# Fitting a minibinder to the strands and loops of a RES domain

How does a small protein grip a surface that mixes greasy side chains, charged groups and exposed backbone? It must cover the first, accommodate the second and offer hydrogen bonds to the third. Here the surface belongs to a RES domain-containing protein from Vulcaniibacterium tengchongense, and the binder has 65 residues.

Target sequence: MQRDGDLDEQLADTFPASDPSSATAPGSTRAVPEPAPHALVYRIVLERAAPTAFSPEGASPRAGRWSSASTSAIYASLSPACALLEFLAHLEDRPGQDLRLVVASLPLECVHAVDAPPPHWRERPYRPEVQRVGDEWVRERRSLALKVPSALMPREHNVLINPHHPDADRLALLSSDPVTVDSRLYLG

Starting binder: MRYTERQLINLVSIAELLAENPDDSDRVYEVAGERYDVDDVRVQGDRLLVRFGDVWVSVRFRRRR

Folding the sequences together gives this model.
């Protein structure tokens, strides 16, 4: 939940909701069509990073498994548990801040998949031919999101998100949840 | 209140409907047989923020032209 006060309200073409809560009419229920298929994507981040987790500022400034340092991509996971696993695997020291699970959704049609990863994609240090997968995908603006296998857990997947893709506005942001990590999960 | 993943996607669908239908005054919405109360609606720049209990959903405000 974002409680940092309102930034600004604009009135042009705005929803005219002047009666926000207690005026609900019990017999006035609006039916909504079932949604098109969507994917939920998850990141575990330090609390201060939560507001920008799915913005361009949330993209890693460093090389990753699927992208070089020159490519702007956000790494997320398709499950909260996978997101936590990825966070812990890259953690050097116990964090000095609280953690948040940040959730977003995007239409499944905006998600492409890597079905046949390059050989040795699981290896470290990261392989340039694997990084070129994400680099070319971003440069060519092929999709908003790219589903890739997790190197940490079979059958789990991560998702790269291109925050500069023309479809970036189809990503819906949800409020974040606090995360407490059991101390036994930290290396020590 | 915690929502399941399916319910979170339903909340997004309601928020998108509200962003496309700015004159909609209803506060109770039904998706796939489940009812949801909209507790607050705010506009911030080009985004519509809709509250369902403790959860805010933020979508781009869509203009039909």
């Amino acid at each position: 939940m974002q409680r940092d006060g309102d930034l600004d309200e604009q009135l042009a073409d705005t929803f005219p909701a002047s009666d926000p809560s207690s005026a609900t009419a019990p017999g006035s229920t609006r039916a909504v069509p079932e949604p098109a298929p969507h994917a939920l994507v998850y990141r575990i981040v330090l609390e201060r990073a939560a507001p920008t987790a799915f913005s361009p500022e949330g993209a890693s400034p460093r090389a990753g498994r699927w992208s070089s340092a020159s490519t702007s991509a956000i790494y997320a996971s398709l499950s909260p548990a996978c997101a936590l696993l990825e966070f812990l695997a890259h953690l050097e020291d116990r964090p000095g801040q609280d953690l948040r699970l940040v959730v977003a959704s995007l239409p499944l049609e905006c998600v492409h998949a890597v079905d046949a990863p390059p050989p040795h994609w699981r290896e470290r240090p990261y392989r340039p031919e694997v990084q070129r997968v994400g680099d070319e995908w971003v440069r060519e603006r092929r999709s908003l999101a790219l589903k890739v296998p997790s190197a940490l857990m079979p059958r789990e997947h991560n998702v790269l998100i291109n925050p500069h893709h023309p479809d970036a506005d189809r990503l819906a942001l949800l409020s974040s949840d606090p995360v407490t990590v059991d101390s036994r999960l930290y290396l020590g | 209140m915690r929502y399941t993943e399916r319910q979170l996607i339903n909340l997004v669908s309601i928020a998108e409907l509200l962003a496309e239908n700015p004159d909609d005054s209803d506060r109770v919405y039904e998706v796939a047989g489940e009812r949801y109360d909209v507790d607050d609606v705010r506009v911030q720049g080009d985004r519509l923020l809709v509250r369902f209990g403790d959860v805010w959903v933020s979508v781009r405000f869509r203009r039909r032209r």

All structures here are modeled rather than measured, so read every effect on binding as a prediction. Each mutant is built on and compared with the incumbent, the leading design at that point. Edits always refer to the binder.

## The helix and the fifth strand

Helix residue I9 rests against target P35, H38 and L40, and nearby L17 against target R30 and V32. What follows from I9S with L17E?

Prediction: Affinity is expected to decrease sharply. The binder moves, and E17 forms a salt bridge with target R30, but S9 only grazes target P35 and H38. The new charge pair probably cannot repay the loss of two hydrophobic side chains.

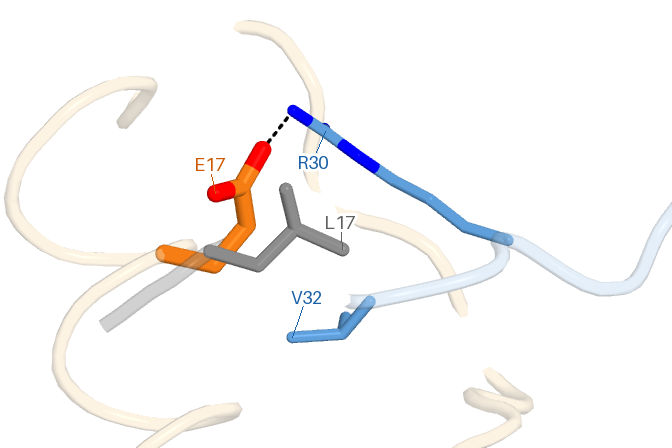
L17E beside target R30 and V32, with the old side chain gray, the new one orange and target residues blue. Only one of the repeated predictions is pictured each time, with dashes for its possible hydrogen bonds; the description keeps to bonds found in a majority of the models.

V57, on the fifth strand, lies against target L174, while the terminal R65 has no lasting partner. How does V57M with R65I fare?

Prediction: The mutant scores below the incumbent. M57 still meets target L174, and I65 stays free. Methionine may support the strand less well than the β-branched valine, though the contacts do not settle this.

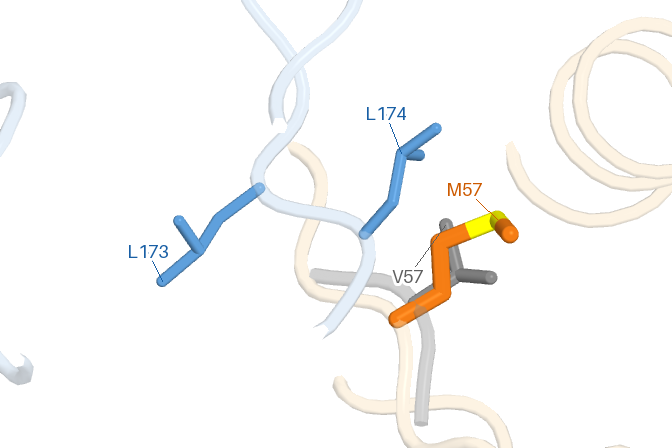
V57M near target L173 and L174, with the old binder overlaid on the new pose.

R2 brushes target D177, and helix residue E16 makes no regular contact. What do R2K and E16D do?

Prediction: The mutant scores about level with the incumbent. Neither new residue engages the target. Binder W56 loses its hydrogen bonds to target S175, while V12 gains target L174, so losses and gains may offset each other.

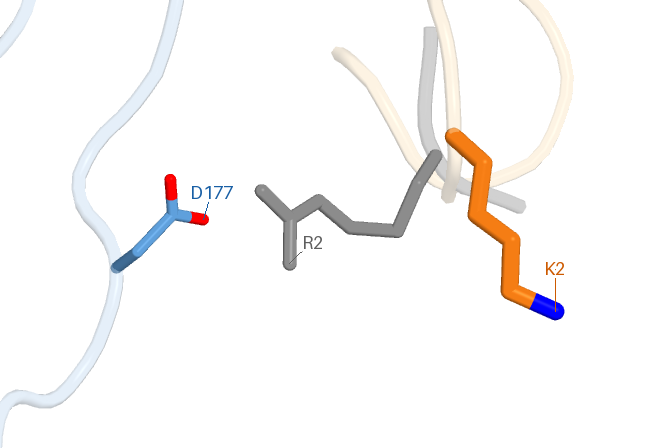
R2K near target D177.

L17 touches target R30 and V32, and R60, on the fifth strand, touches target D169. What happens with L17V and R60A?

Prediction: Computed affinity increases, and this mutant becomes the incumbent. V17 keeps target V32, and A60 keeps target D169. As the binder resettles, its S58 leans on target L173, its M1 reaches target D177, and its R62 no longer crowds the like-charged target R170. Smaller side chains may allow a better seating, but neither edit can claim the gain alone.

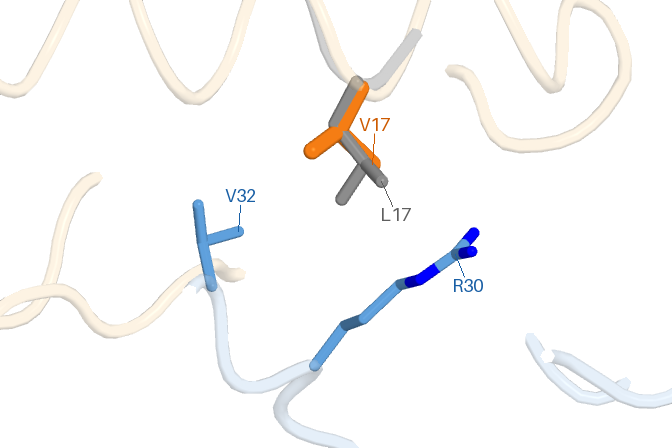
L17V beside target R30 and V32, with the old binder overlaid on the new pose.

## The chain ends and strand pairing

Binder M1 now lies against target D177, and R65 remains unengaged. Does M1Y with R65E matter?

Prediction: The score hardly moves. Y1 only skims target D177, and E65 finds no partner, suggesting that these terminal side chains contribute little.

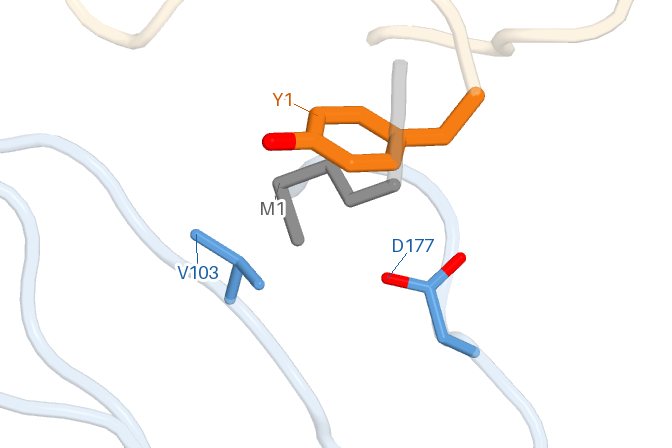
M1Y near target V103 and D177.

E30, on the first strand, makes backbone hydrogen bonds with target R30 and V32. What comes of E30I, together with R65H at the free tail?

Prediction: This mutant scores far below the incumbent. The backbone of I30 pairs with target H38 and L40 instead, while H65 touches nothing consistently. Although the original bonds use only backbone, the side chain may help determine where the strand docks.

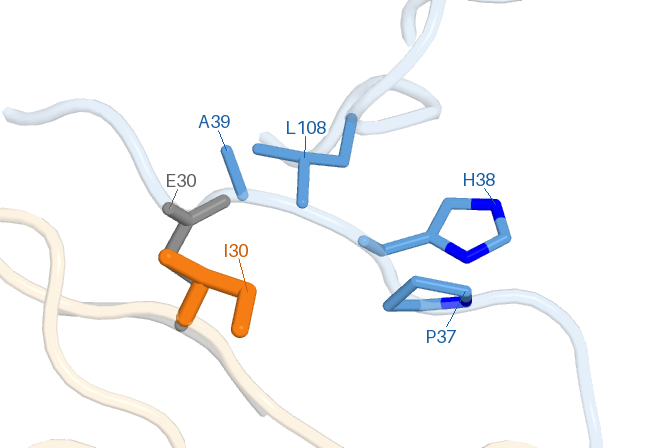
E30I with target P37, H38, A39 and L108.

R47, on the fourth strand, hydrogen-bonds to the backbone of target L171, and A60 touches target D169. What is the effect of R47Y with A60R?

Prediction: Modeled affinity decreases. Y47 loses hold of the target, and R60 touches target D169 without forming a salt bridge. Either the missing hydrogen bond or the restored bulk could be responsible.

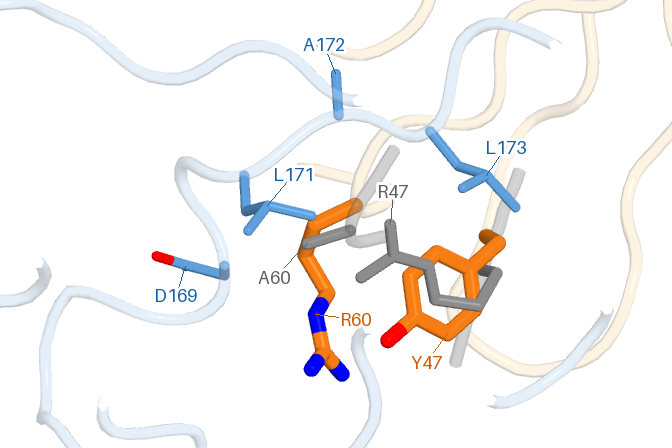
R47Y and A60R near target D169, L171, A172 and L173.

## The helix face and the first strand

Helix residue E5 leans on target L40 and hydrogen-bonds to target Y42, while I9 covers target P35, H38 and L40. What if E5A and I9A are combined?

Prediction: A large decrease in predicted affinity follows. A5 scarcely reaches target L40 and cannot bond to Y42, and A9 retains only target H38. Methyl groups seem too short to bridge from the helix to this surface.

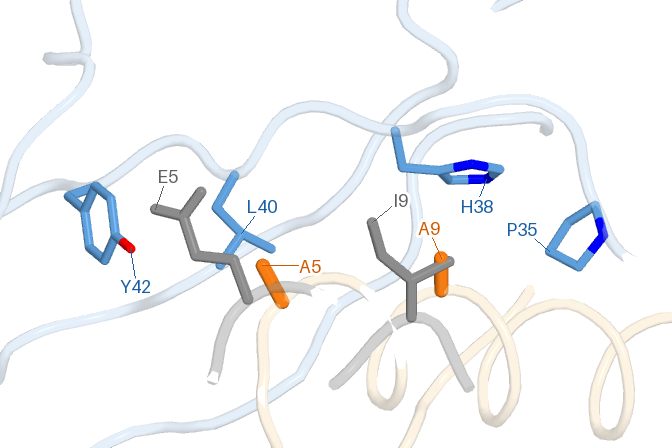
E5A and I9A facing target P35, H38, L40 and Y42.

Helix residue L8 sits against target L174, and R47 bonds to the backbone of target L171. Where does L8E with R47Y land?

Prediction: It scores well below the incumbent, by a large margin. E8 still adjoins target L174, and Y47 trades its hydrogen bond for contact with target M1. The drop exceeds that of the previous R47Y mutant, which hints that a carboxylate is costly against leucine.

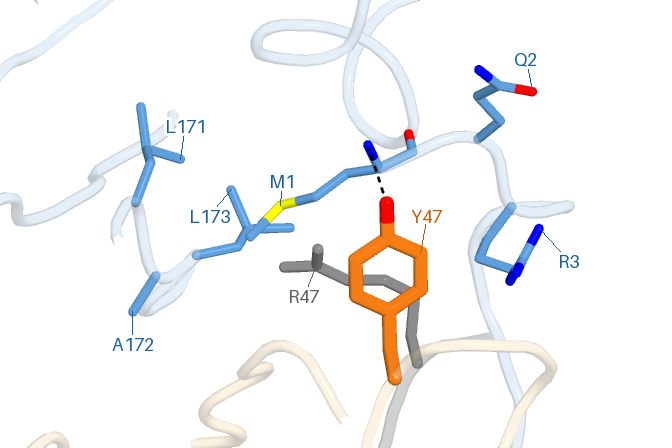
R47Y with target M1, Q2, R3, L171, A172 and L173.

Loop residue N21 grazes target R30, and first-strand V31 rests on target V32. How does the binder respond to N21S and V31A?

Prediction: The mutant scores far below the incumbent, and no reliable placement on the target emerges, so new contacts cannot be read. Alanine may weaken both the strand and its hydrophobic contact, but N21S could share the blame.

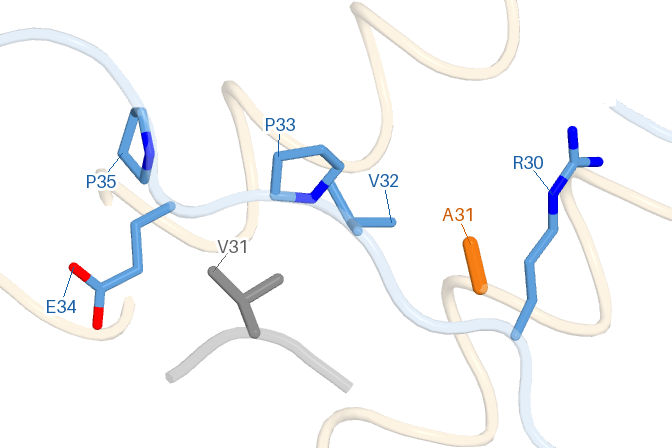
V31A, overlaid on the earlier design's pose, beside target R30, V32, P33, E34 and P35.

E5 contacts target L40 and Y42, and E30 pairs with the backbone of target R30 and V32. What about E5P with E30D?

Prediction: Affinity is predicted to decrease. D30 keeps the pairing and P5 still touches target L40, but the bond to target Y42 disappears, as does the backbone pairing of binder W56 with target S175. Proline cannot replace glutamate's hydrogen bond, and aspartate generally suits strands poorly; both may matter.

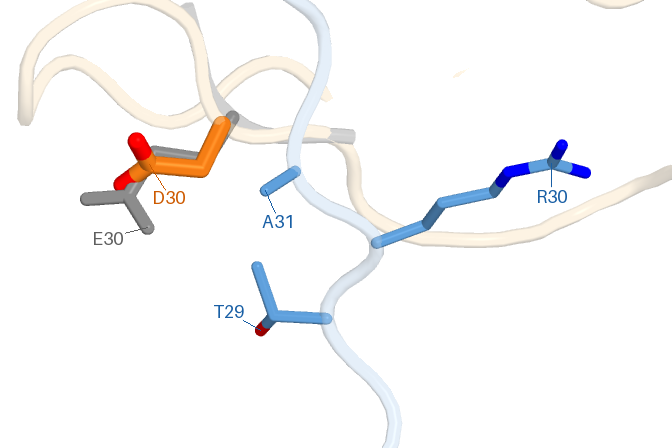
E30D beside target T29, R30 and A31.

V31 touches target V32, and V55, on the fifth strand, just reaches target S175. How do V31Y and V55Y compare?

Prediction: The pair scores below the incumbent. Y31 adds target P35, while Y55 lies against target L174 and S175 and bonds to the latter's backbone. However, binder I9 loses target P35 and binder V17 loses target V32, so the rings may displace useful helix contacts.

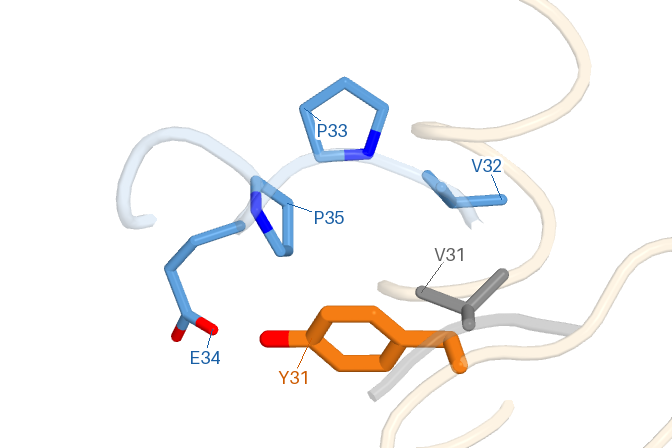
V31Y against target V32, P33, E34 and P35.

## Polar contacts around the rim

E5 bonds to target Y42 and touches target L40, and loop residue A32 touches target E34. What results from E5K with A32R?

Prediction: Expected affinity decreases. R32 gains a salt bridge with target E34, but K5 keeps only target L40. All three replacements of E5 lose the bond to target Y42, which suggests that it matters, though each comes with a second edit.

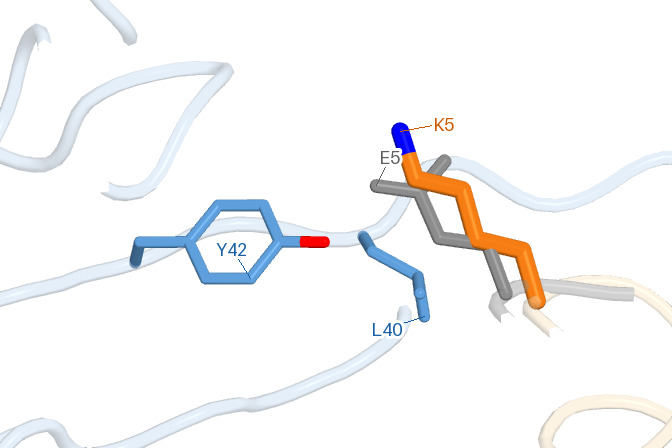
E5K near target L40 and Y42.

V43, on the third strand, has no regular target partner, and A60 meets target D169. What do V43T and A60I bring?

Prediction: The mutant scores below the incumbent. T43 remains unengaged and I60 still meets target D169, but binder R47 and S58 lose their contacts with target L171 and L173, respectively. As with arginine, bulk at position 60 may disturb the seating.

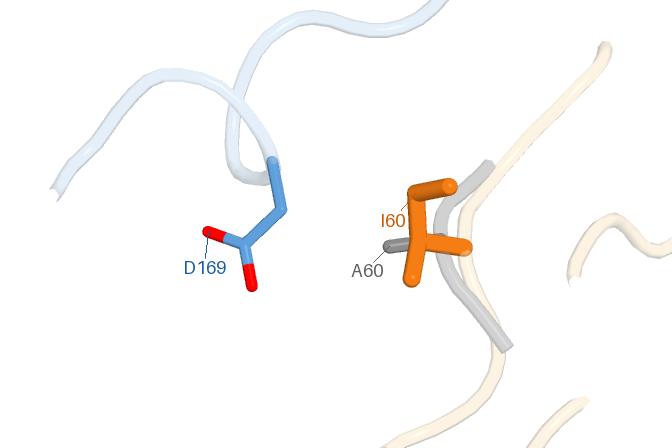
A60I beside target D169.

D37, on the second strand, makes no lasting contact, and V55 grazes target S175. What is the outcome of D37E with V55E?

Prediction: This mutant scores above the incumbent and replaces it. E55 lies against target S175 and hydrogen-bonds to its backbone, while E37 stays off the target. Binder S13 regains target P35, and binder I9 releases target L40. The new bond plausibly helps, but Y55 also bonds there in a losing mutant, so the bond alone guarantees nothing, and D37E may contribute.

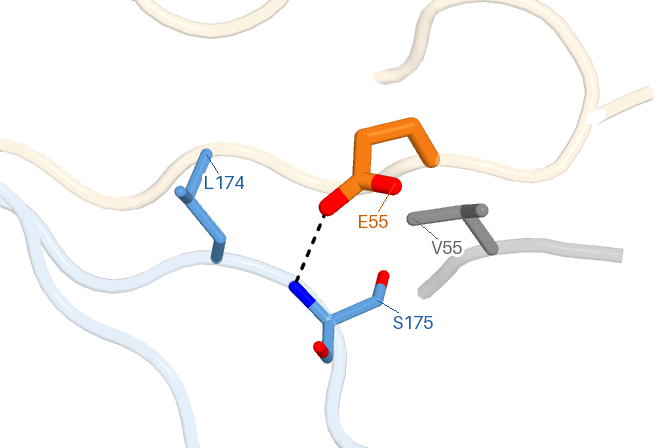
V55E beside target L174 and S175.

## The periphery

A32 touches target E34, and third-strand Q44 has no steady partner. How does A32G with Q44K turn out?

Prediction: Computed affinity is essentially unchanged. G32 scarcely meets target E34, and K44 stays free. Binder V31 picks up the contact with target E34, perhaps making up for the lost methyl group.

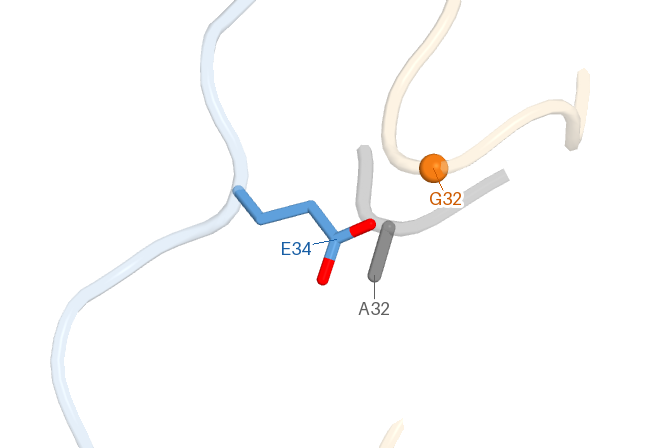
A32G near target E34.

In this incumbent, neither M1 nor Q44 holds the target. What does M1Q with Q44K do?

Prediction: The two designs score about the same. Q1 stays free, but K44 touches target T14, binder V41 touches target A17, and binder W56 meets target L7 and L11. These contacts with the target's N-terminal stretch may be too transient to help.

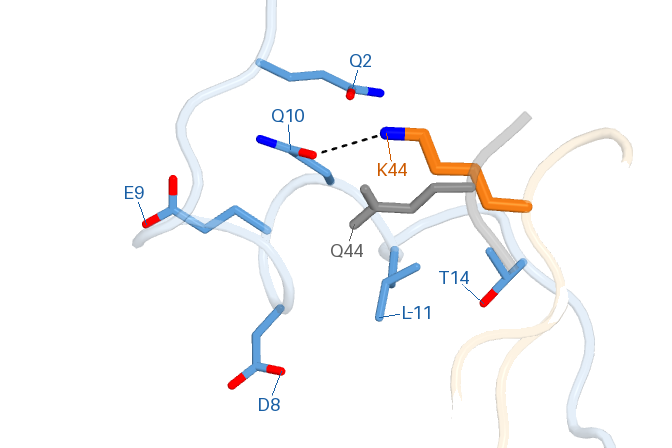
Q44K near target Q2, D8, E9, Q10, L11 and T14.

M1 and fourth-strand L48 both lack regular target contacts. What happens with M1Q and L48V?

Prediction: Modeled affinity holds steady. Q1 brushes target D177, and V48 stays off the target. Binder D24 loses its salt bridge with target R30, suggesting that this pair is dispensable.

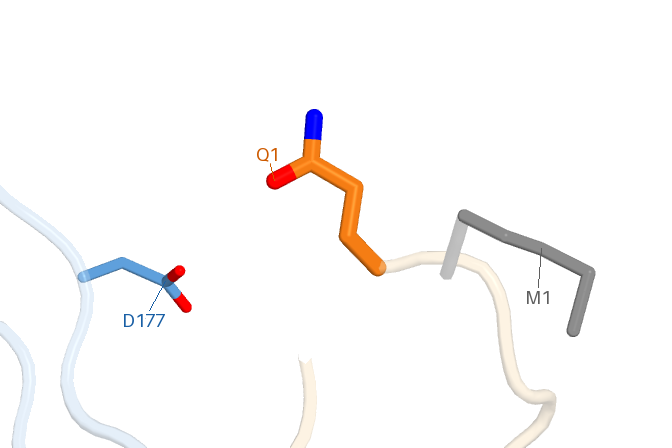
M1Q near target D177, with the old binder overlaid on the new pose.

## What this target wants

The best design carries L17V, R60A, D37E and V55E. It scores far above the starting binder, and its interface is modeled with confidence.

Final binder: MRYTERQLINLVSIAEVLAENPDDSDRVYEVAGERYEVDDVRVQGDRLLVRFGDEWVSVAFRRRR

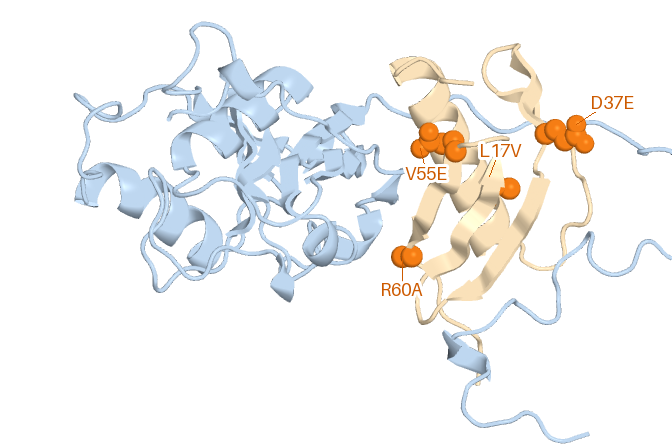
The final complex, with the target pale blue, the binder pale orange and side chains that differ from the start as orange spheres.

The predictions favor two stretches of backbone pairing: binder V28 and E30 along target R30 and V32, and binder W56 and S58 along target S175 and L173. Compact hydrophobic side chains accompany them, with binder V17 and V31 on target V32 and binder V57 on target L174. The helix appears to need substantial nonpolar residues at positions 8 and 9, facing target L174 and target P35 and H38, respectively.

The favored polar groups are binder E5 for target Y42, binder R47 for the backbone of target L171, and binder E55 for the backbone of target S175. Position 30 does best as glutamate, and position 60 as a small residue.

Since edits come in pairs, the cautions are inferences too. The predictions argue against shrinking the helix anchors, placing charge at position 8, adding bulk at 31 or 60, and giving up existing contacts for a new salt bridge. The edits tried at binder positions 1, 2, 16, 44 and 48 make little predicted difference.